Scientist: A phenylalanine on a helix sits in the middle of this site, ringed by the nanobody's framework and loops. The target is a UPF0033 domain-containing protein from Brachyspira, possibly just one domain of it.

The target sequence is: MPDTIKVDTRGMSCSQASFQAKCAAINNIELNTIIEVLVSGHSSCESVIRGCKKYGYEGTFKHIENEDILVTLTKVK

The starting nanobody is: EVQLVESGGRLVRTGGSLRLSCAASGFTSSPPVMGWFRQAPGKEREVVAAILRSGGVFTHASFVKGRFTISRDNAKNTVYLQMNSLKPEDTAVYYCAAVSFVRGRDRELIMYWGQGTQVTVSS

Here is the predicted structure of the unmutated complex.
């Protein structure tokens, strides 16, 4: 099974959410790693996805309870 | 058990310089990322700069514009922020931060924070 890194940024600013997602992306050199980031809104969702593209990740998202969003980042390069 | 202790914040004049230090203890190994955030009154906490264990600078905010330099000493688990050409807009509480990954069943990113050190830049 692929390794999953979990990052919970709910209640944080967009810059904090993006920073933590990028920390996970940079410190994980293994292929088939999935990064799951919990965010509180679309602004953070967009920032996380955009911020991790340069590290070879593509992002998808889905809505979960309480208006929260689960962002799933997968390494494609 | 994990502790981040900032020091060096004080009142300085516009154009002045200041060096912040943050000593980390309680980590089993050097944190993969260490960095500095700041929070001004009425604003959200924002990243200033971050540095990898390798010494590579990971990120810095556009407002820094080459005025701040981050460095770390892995033997002392200490991160530094050299701040030059200070402006009143840099007035904030500066927080040391460190990133660790919890090993075992779930792999989670954990972010640790210091209690903050006040930097005040007078005109």
């Amino acid at each position: 099974m692929p390794d999953t890194i979990k990052v919970d940024t709910r209640g944080m600013s967009c810059s904090q959410a993006s920073f933590q997602a990028k920390c996970a992306a940079i410190n994980n050199i293994e292929l088939n790693t999935i990064i799951e980031v919990l965010v509180s809104g679309h602004s953070s969702c967009e920032s996380v996805i955009r911020g991790c593209k340069k590290y070879g990740y593509e992002g998808t998202f889905k809505h979960i309870e309480n208006e929260d969003i689960l962002v799933t980042l997968t390494k494609v390069k | 058990e994990v502790q981040l202790v900032e020091s060096g914040g004080r009142l300085v004049r516009t154009g002045g310089s200041l060096r912040l230090s943050c000593a980390a203890s309680g980590f089993t190994s050097s944190p993969p990322v260490m960095g500095w955030f700041r929070q001004a009154p009425g604003k959200e906490r924002e990243v200033v700069a971050a540095i990898l264990r390798s010494g590579g600078v990971f990120t810095h905010a556009s407002f820094v514009k080459g005025r701040f330099t981050i460095s770390r000493d892995n033997a002392k688990n200490t991160v530094y922020l050299q701040m030059n050409s200070l402006k009143p807009e840099d007035t904030a509480v500066y927080y040391c931060a460190a990133v660790s990954f919890v090993r075992g069943r779930d792999r989670e990113l954990i972010m640790y924070w210091g209690q903050g050190t006040q930097v005040t830049v007078s005109s």

How do they meet?

Colleague: Every structure and binding effect here is computed, and none is measured. Numbering runs sequentially along each chain; in what follows, residues up to 28 are the target's, and those from 33 onward are the binder's. That phenylalanine, F19, shares its helix with Q20, C23, A24, I26 and N27. CDR3 covers part of the helix and runs along the target strand from T4 to V7.

Scientist: What does T59H+L109F do, in CDR2 and CDR3?

Colleague: Predicted binding is sharply reduced. L109 makes a backbone hydrogen bond with target K6 and nestles against V7, Q20, C23 and A24, whereas F109 keeps only C23. H59 gives up threonine's contact with F19 and just grazes K22. The ring may be too bulky for leucine's place, though either swap could be responsible.

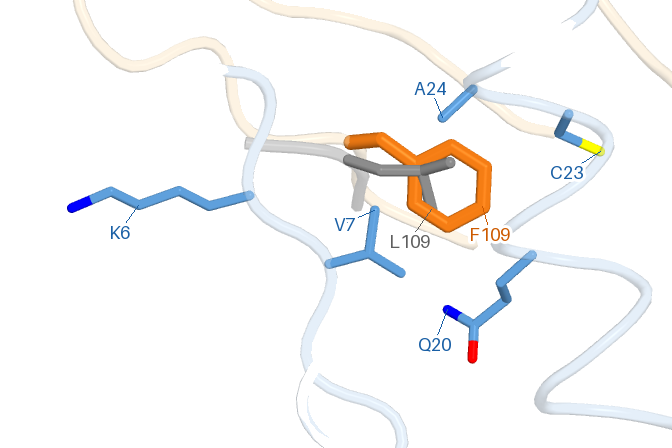
L109F is shown with the old side chain gray, the new one orange, and target K6, V7, Q20, C23 and A24 blue. The close-ups each come from a single predicted structure, whose polar contacts are dashed; the discussion ignores those that don't recur across predictions.

Scientist: What about V99L+E108Y, both in CDR3?

Colleague: Predicted binding is essentially unchanged, so the start remains the running best. The longer L99 adds F19 and Q20 to its C23 contact, and Y108 lies against K6, which glutamate only brushed. However, binder F37 loses Q16, R45 loses its backbone hydrogen bond to S13, and F101 loses A24.

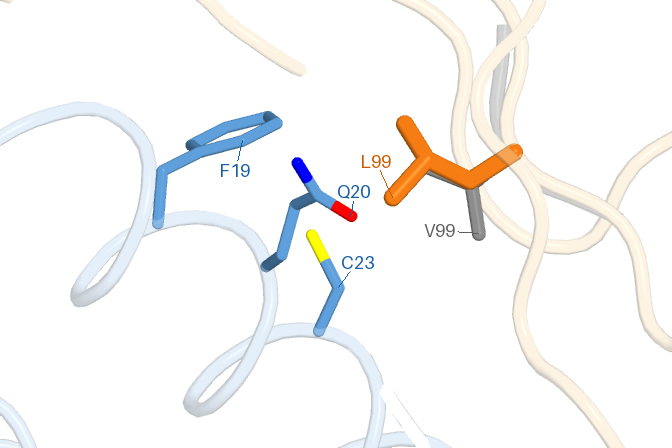
V99L is shown with target F19, Q20 and C23.

Scientist: And E108Y alone?

Colleague: Predicted binding is improved, and this mutant becomes the running best. The tyrosine ring probably offers the long hydrocarbon stretch of K6 a better surface than glutamate does, despite glutamate's complementary charge. This also suggests that V99L cancels the benefit when the two are combined.

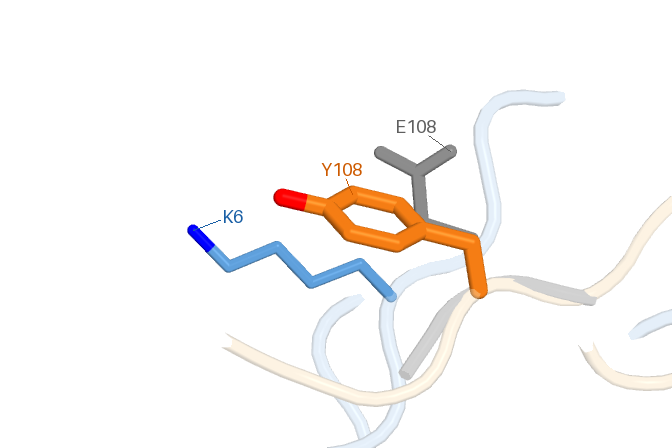
E108Y is shown beside target K6.

Scientist: On that background, how does V33F+R107K fare?

Colleague: It improves predicted binding, and both swaps carry forward. In CDR1, V33 reaches only C23, while the larger F33 spreads across C23, I26 and N27. In CDR3, K107 drops arginine's salt bridge with D3 but keeps the backbone bonds to T4 and K6, the I5 contact and the hydrogen bond to N28. Elsewhere, binder V47 gains a backbone bond to S15, and L52, F58 and L109 shed some packing. Broader coverage of the helix is a plausible reason, but neither swap is isolated.

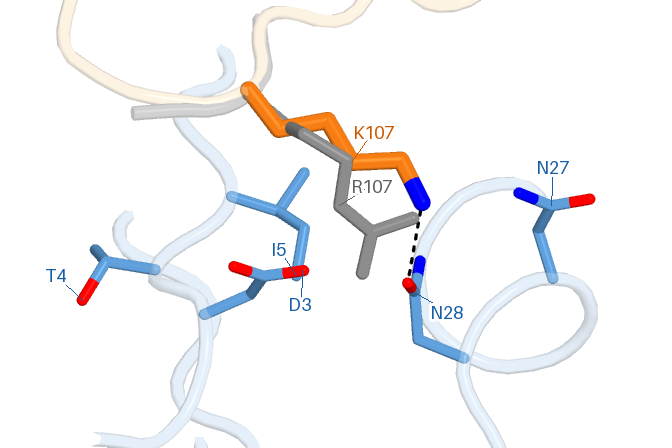
R107K is shown with target D3, T4, I5, N27 and N28.

Scientist: What happens with F101R+K107R in CDR3?

Colleague: Predicted binding is greatly reduced. No reliable complex emerges, so the new contacts are unknown. The mutant removes the F101 ring from I5, A24 and N27, a largely nonpolar patch between strand and helix that may suit a charge poorly.

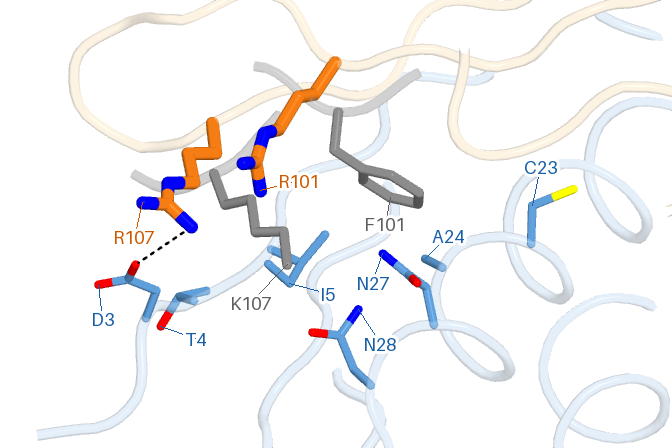
F101R and K107R are shown with target residues including D3, I5, A24 and N27.

Scientist: And F58I+F101R?

Colleague: Again predicted binding is much reduced, and the binder cannot be placed with confidence. In the running best, F58 of CDR2 covers F19, C23 and I26, so this mutant takes aromatic rings from separate parts of the interface.

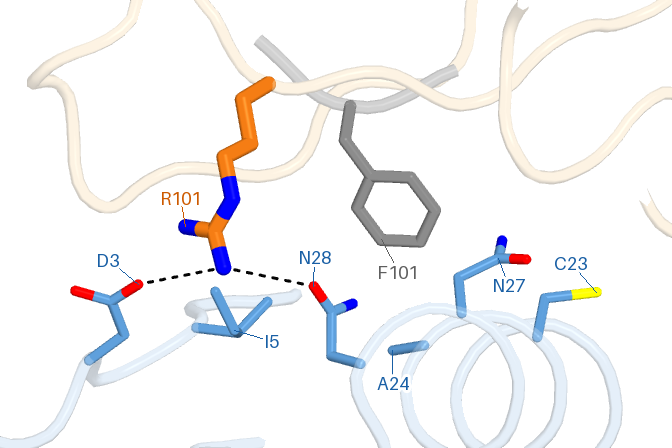
F101R is shown with target D3, I5, C23, A24, N27 and N28.

Scientist: What does F101R do by itself?

Colleague: It severely reduces predicted binding, with no dependable arrangement of the chains. Trading the ring on I5, A24 and N27 for a flexible, charged side chain is thus enough for a large loss, and the paired mutants say little about K107R or F58I.

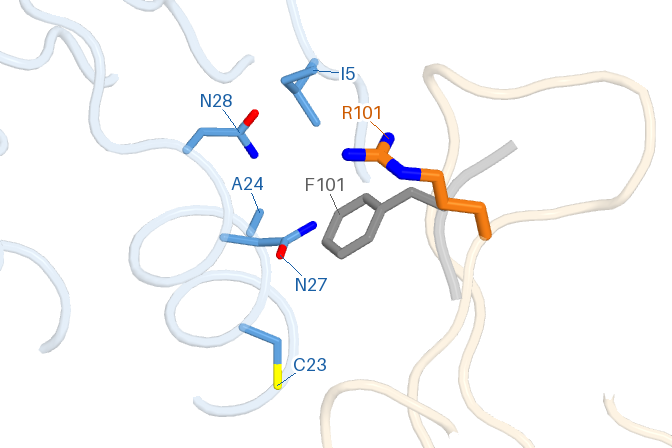
F101R is shown with target I5, C23, A24, N27 and N28.

Scientist: How about A50S in CDR2?

Colleague: Predicted binding stays about the same. Serine touches F19 as alanine does, and binder F58 picks up K22. A small side chain seems sufficient here, with no evident benefit from the hydroxyl. The running best keeps alanine.

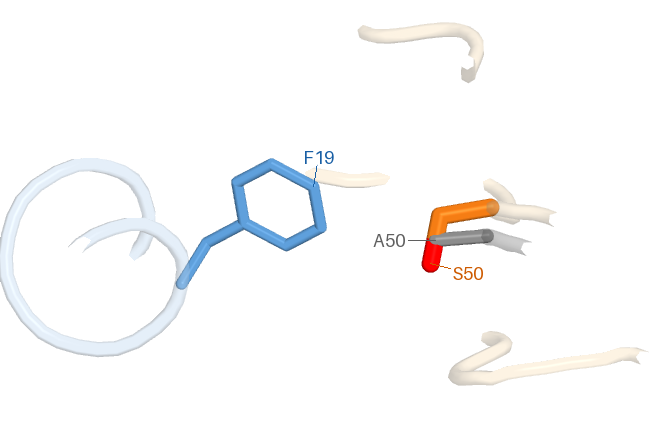
A50S is shown beside target F19.

Scientist: What comes of F33M+F101Q?

Colleague: A large reduction in predicted binding. M33 touches F19 and C23 but leaves I26 and N27, and Q101 exchanges the ring's packing for a hydrogen bond to N28. Binder K107 gains a salt bridge with D3, yet these polar contacts apparently cannot replace the aromatic surfaces.

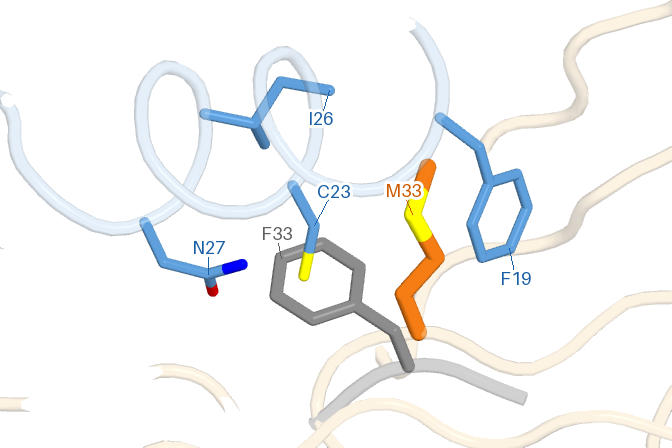
F33M is shown with target F19, C23, I26 and N27.

Scientist: And F33Y?

Colleague: Predicted binding is strongly reduced. Y33 keeps C23, I26 and N27 and adds hydrogen bonds to the backbone of C23 and N27. Binder L109 gains A24, while K107 loses its bond to N28. The contacts don't explain so large a drop, though stripping water from the hydroxyl might cost more than its bonds repay.

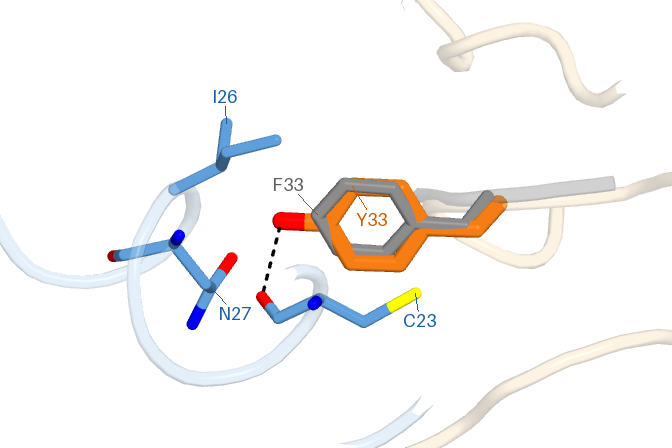
F33Y is shown with target C23, I26 and N27.

Scientist: What does F101T give?

Colleague: Markedly reduced predicted binding. Threonine loses I5 and A24 and scarcely reaches N27. Binder L109 picks up C23 and A24 without rescuing the mutant. Since threonine is neutral, the trouble at 101 probably goes beyond charge to the loss of a large nonpolar surface.

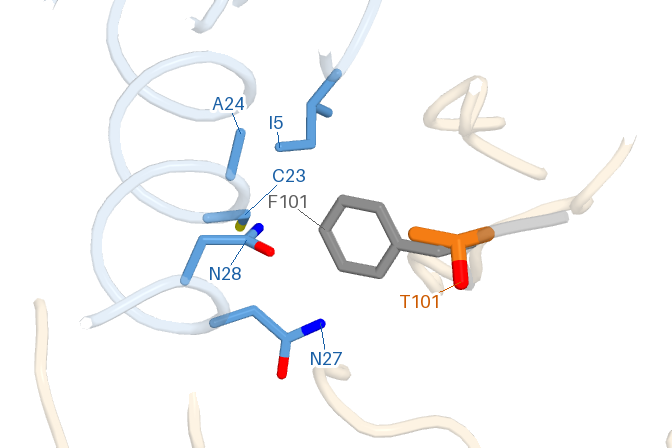
F101T is shown with target I5, C23, A24, N27 and N28.

Scientist: How does F58L+F101R compare?

Colleague: Predicted binding is reduced far below the running best, with no trustworthy structure to inspect. F101R does that alone, so whether leucine can replace F58 against F19, C23 and I26 remains open.

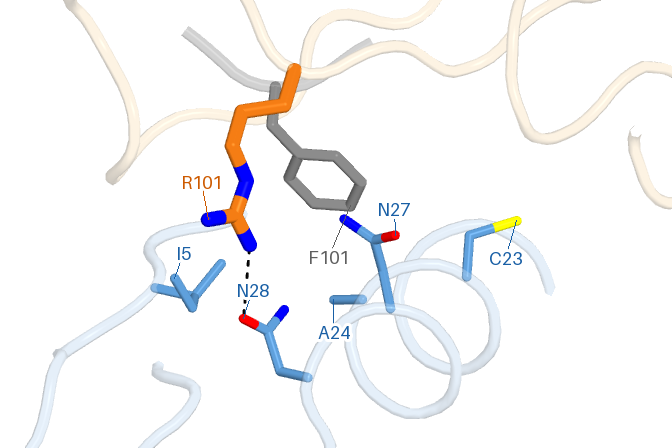
F101R is shown among target I5, C23, A24, N27 and N28.

Scientist: What about D106F+M111L, both in CDR3?

Colleague: Predicted binding is improved, making this the running best. D106 touches K6 and forms a salt bridge with it; F106 gives up the bridge and lies across both T4 and K6. L111 keeps methionine's Q20 contact but loses F19, as does binder V47. This strand may favor a broad ring over an opposite charge, although the gain belongs to the pair.

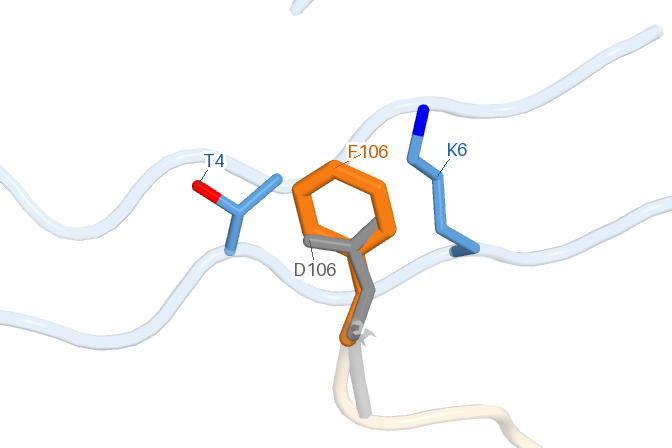
D106F is shown with target T4 and K6.

Scientist: From there, what does F101S+K107F do?

Colleague: It reduces predicted binding drastically, and the binder's placement is uncertain. Serine is presumably too small to span I5, A24 and N27, and a phenylalanine side chain at 107 cannot hydrogen bond to N28. Their shares of the loss cannot be separated.

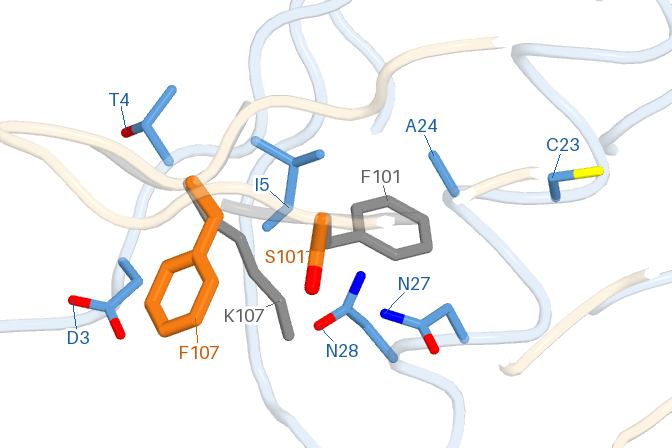
F101S and K107F are shown with target residues including I5, A24, N27 and N28.

Scientist: And F106L?

Colleague: Predicted binding is heavily reduced. Leucine makes no lasting contact with the target, where phenylalanine covers T4 and K6. Being hydrophobic seems insufficient here; the ring's reach or flat face probably matters.

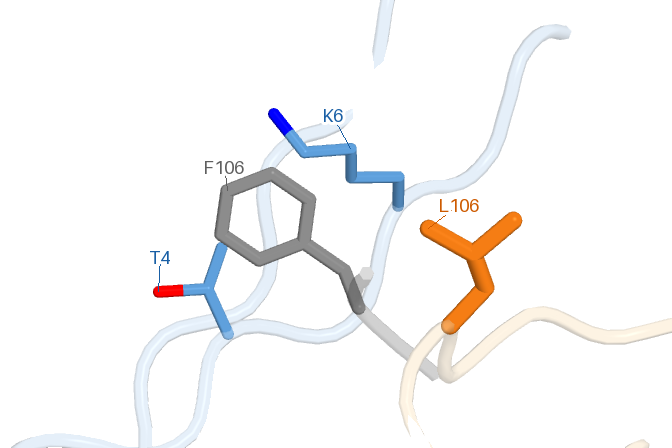
F106L is shown with target T4 and K6.

Scientist: What about F106Y?

Colleague: That leaves predicted binding practically unchanged. Tyrosine rests on T4 and K6 just as phenylalanine does, which supports a preference for an aromatic ring. The running best retains F106.

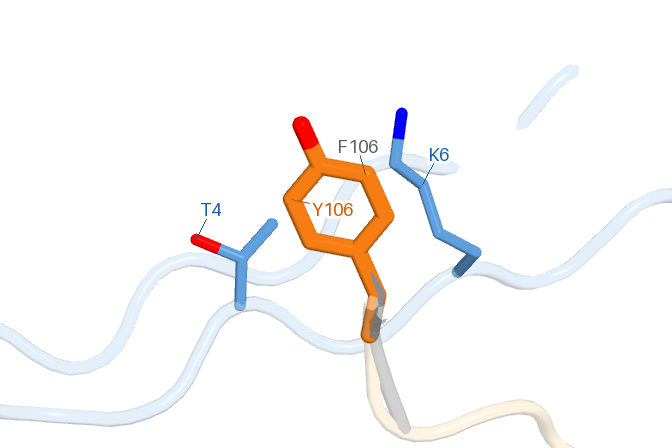
F106Y is shown with target T4 and K6.

Scientist: How does F33V+K107R fare, restoring those starting residues?

Colleague: Predicted binding is reduced. V33 retreats to C23, releasing I26 and N27, while R107 regains the D3 salt bridge. Binder V47 and L109 recover some packing, but framework contacts with S13 and Q16 disappear. This agrees with the earlier gain from the opposite swaps, again without separating them.

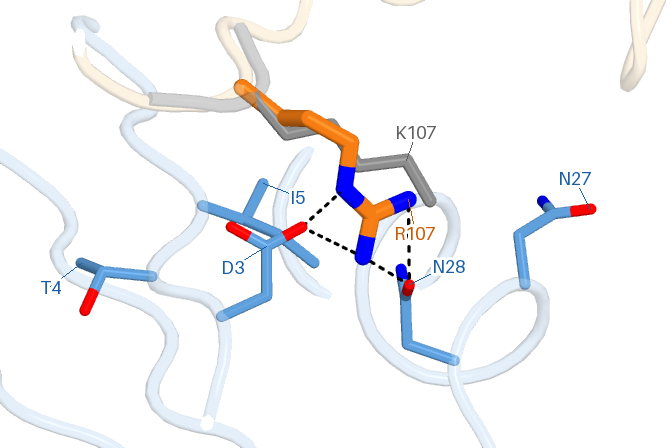
K107R is shown with target D3, T4, I5, N27 and N28.

Scientist: What happens with F101Y+Y108T?

Colleague: Predicted binding is steeply reduced. Y101 holds N27 but loses I5 and A24, and T108 only skims K6. Binder F58 also loses C23, and K107 its backbone bond to T4. A hydroxyl may fit poorly at 101, and threonine may be too short at 108; either or both could matter.

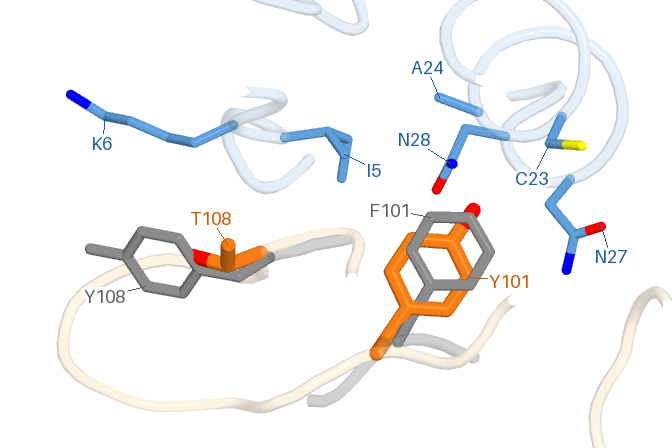
F101Y and Y108T are shown with target residues including I5, K6, A24 and N27.

Scientist: And R103T+F106L in CDR3?

Colleague: This mutant has reduced predicted binding. T103 loses arginine's salt bridge with D3 and finds no stable partner, while L106 touches K6 but not T4. The drop is smaller than with F106L alone, so it doesn't show that the salt bridge is needed.

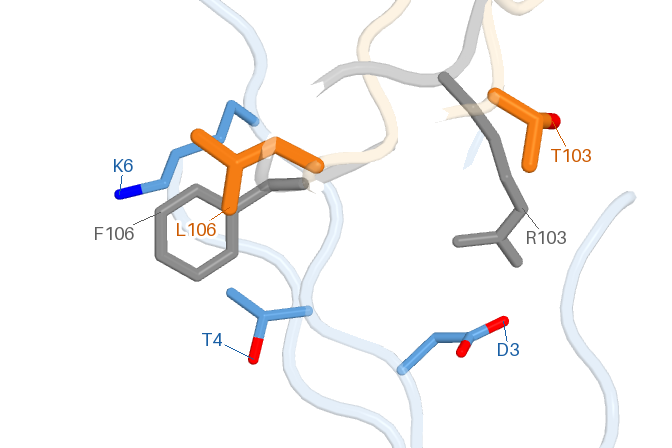
R103T and F106L are shown with target D3, T4 and K6.

Scientist: Which design comes out best overall?

Colleague: The one carrying V33F+D106F+R107K+E108Y+M111L. Its predicted binding is greatly improved over the start, and its interface is modelled with confidence.

Its sequence is: EVQLVESGGRLVRTGGSLRLSCAASGFTSSPPFMGWFRQAPGKEREVVAAILRSGGVFTHASFVKGRFTISRDNAKNTVYLQMNSLKPEDTAVYYCAAVSFVRGRFKYLILYWGQGTQVTVSS

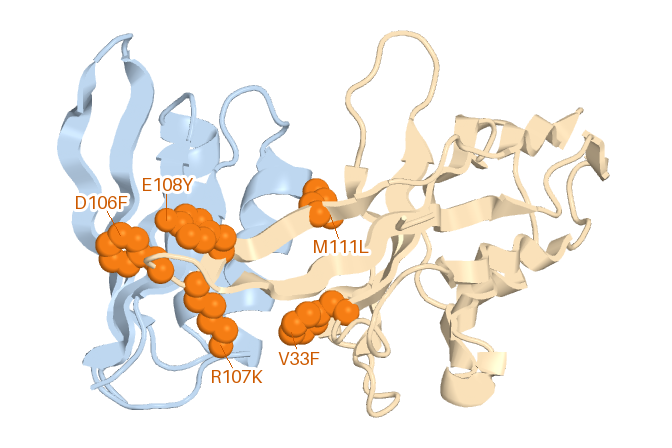
The whole final complex is shown with the target pale blue, the binder pale orange, and side chains that differ from the start as orange spheres.

Scientist: So what does this target want from a binder?

Colleague: The predictions favor aromatic cover of both helix and strand. The clearest case is phenylalanine at 101, spanning target I5, A24 and N27. Phenylalanine is also favored at 33, over C23, I26 and N27. Along the strand, they favor phenylalanine or tyrosine at 106 and tyrosine at 108, beside the backbone hydrogen bonds from K107 and L109. Binder F37, F58, V99 and a small residue at 50 surround target F19.

They argue against charged or small polar residues at 101, tyrosine at 33 and leucine at 106, and less certainly against extra bulk at 99 or 109. Added hydrogen bonds and salt bridges are no guarantee of better predicted binding here, especially when they come with the loss of a well-seated ring.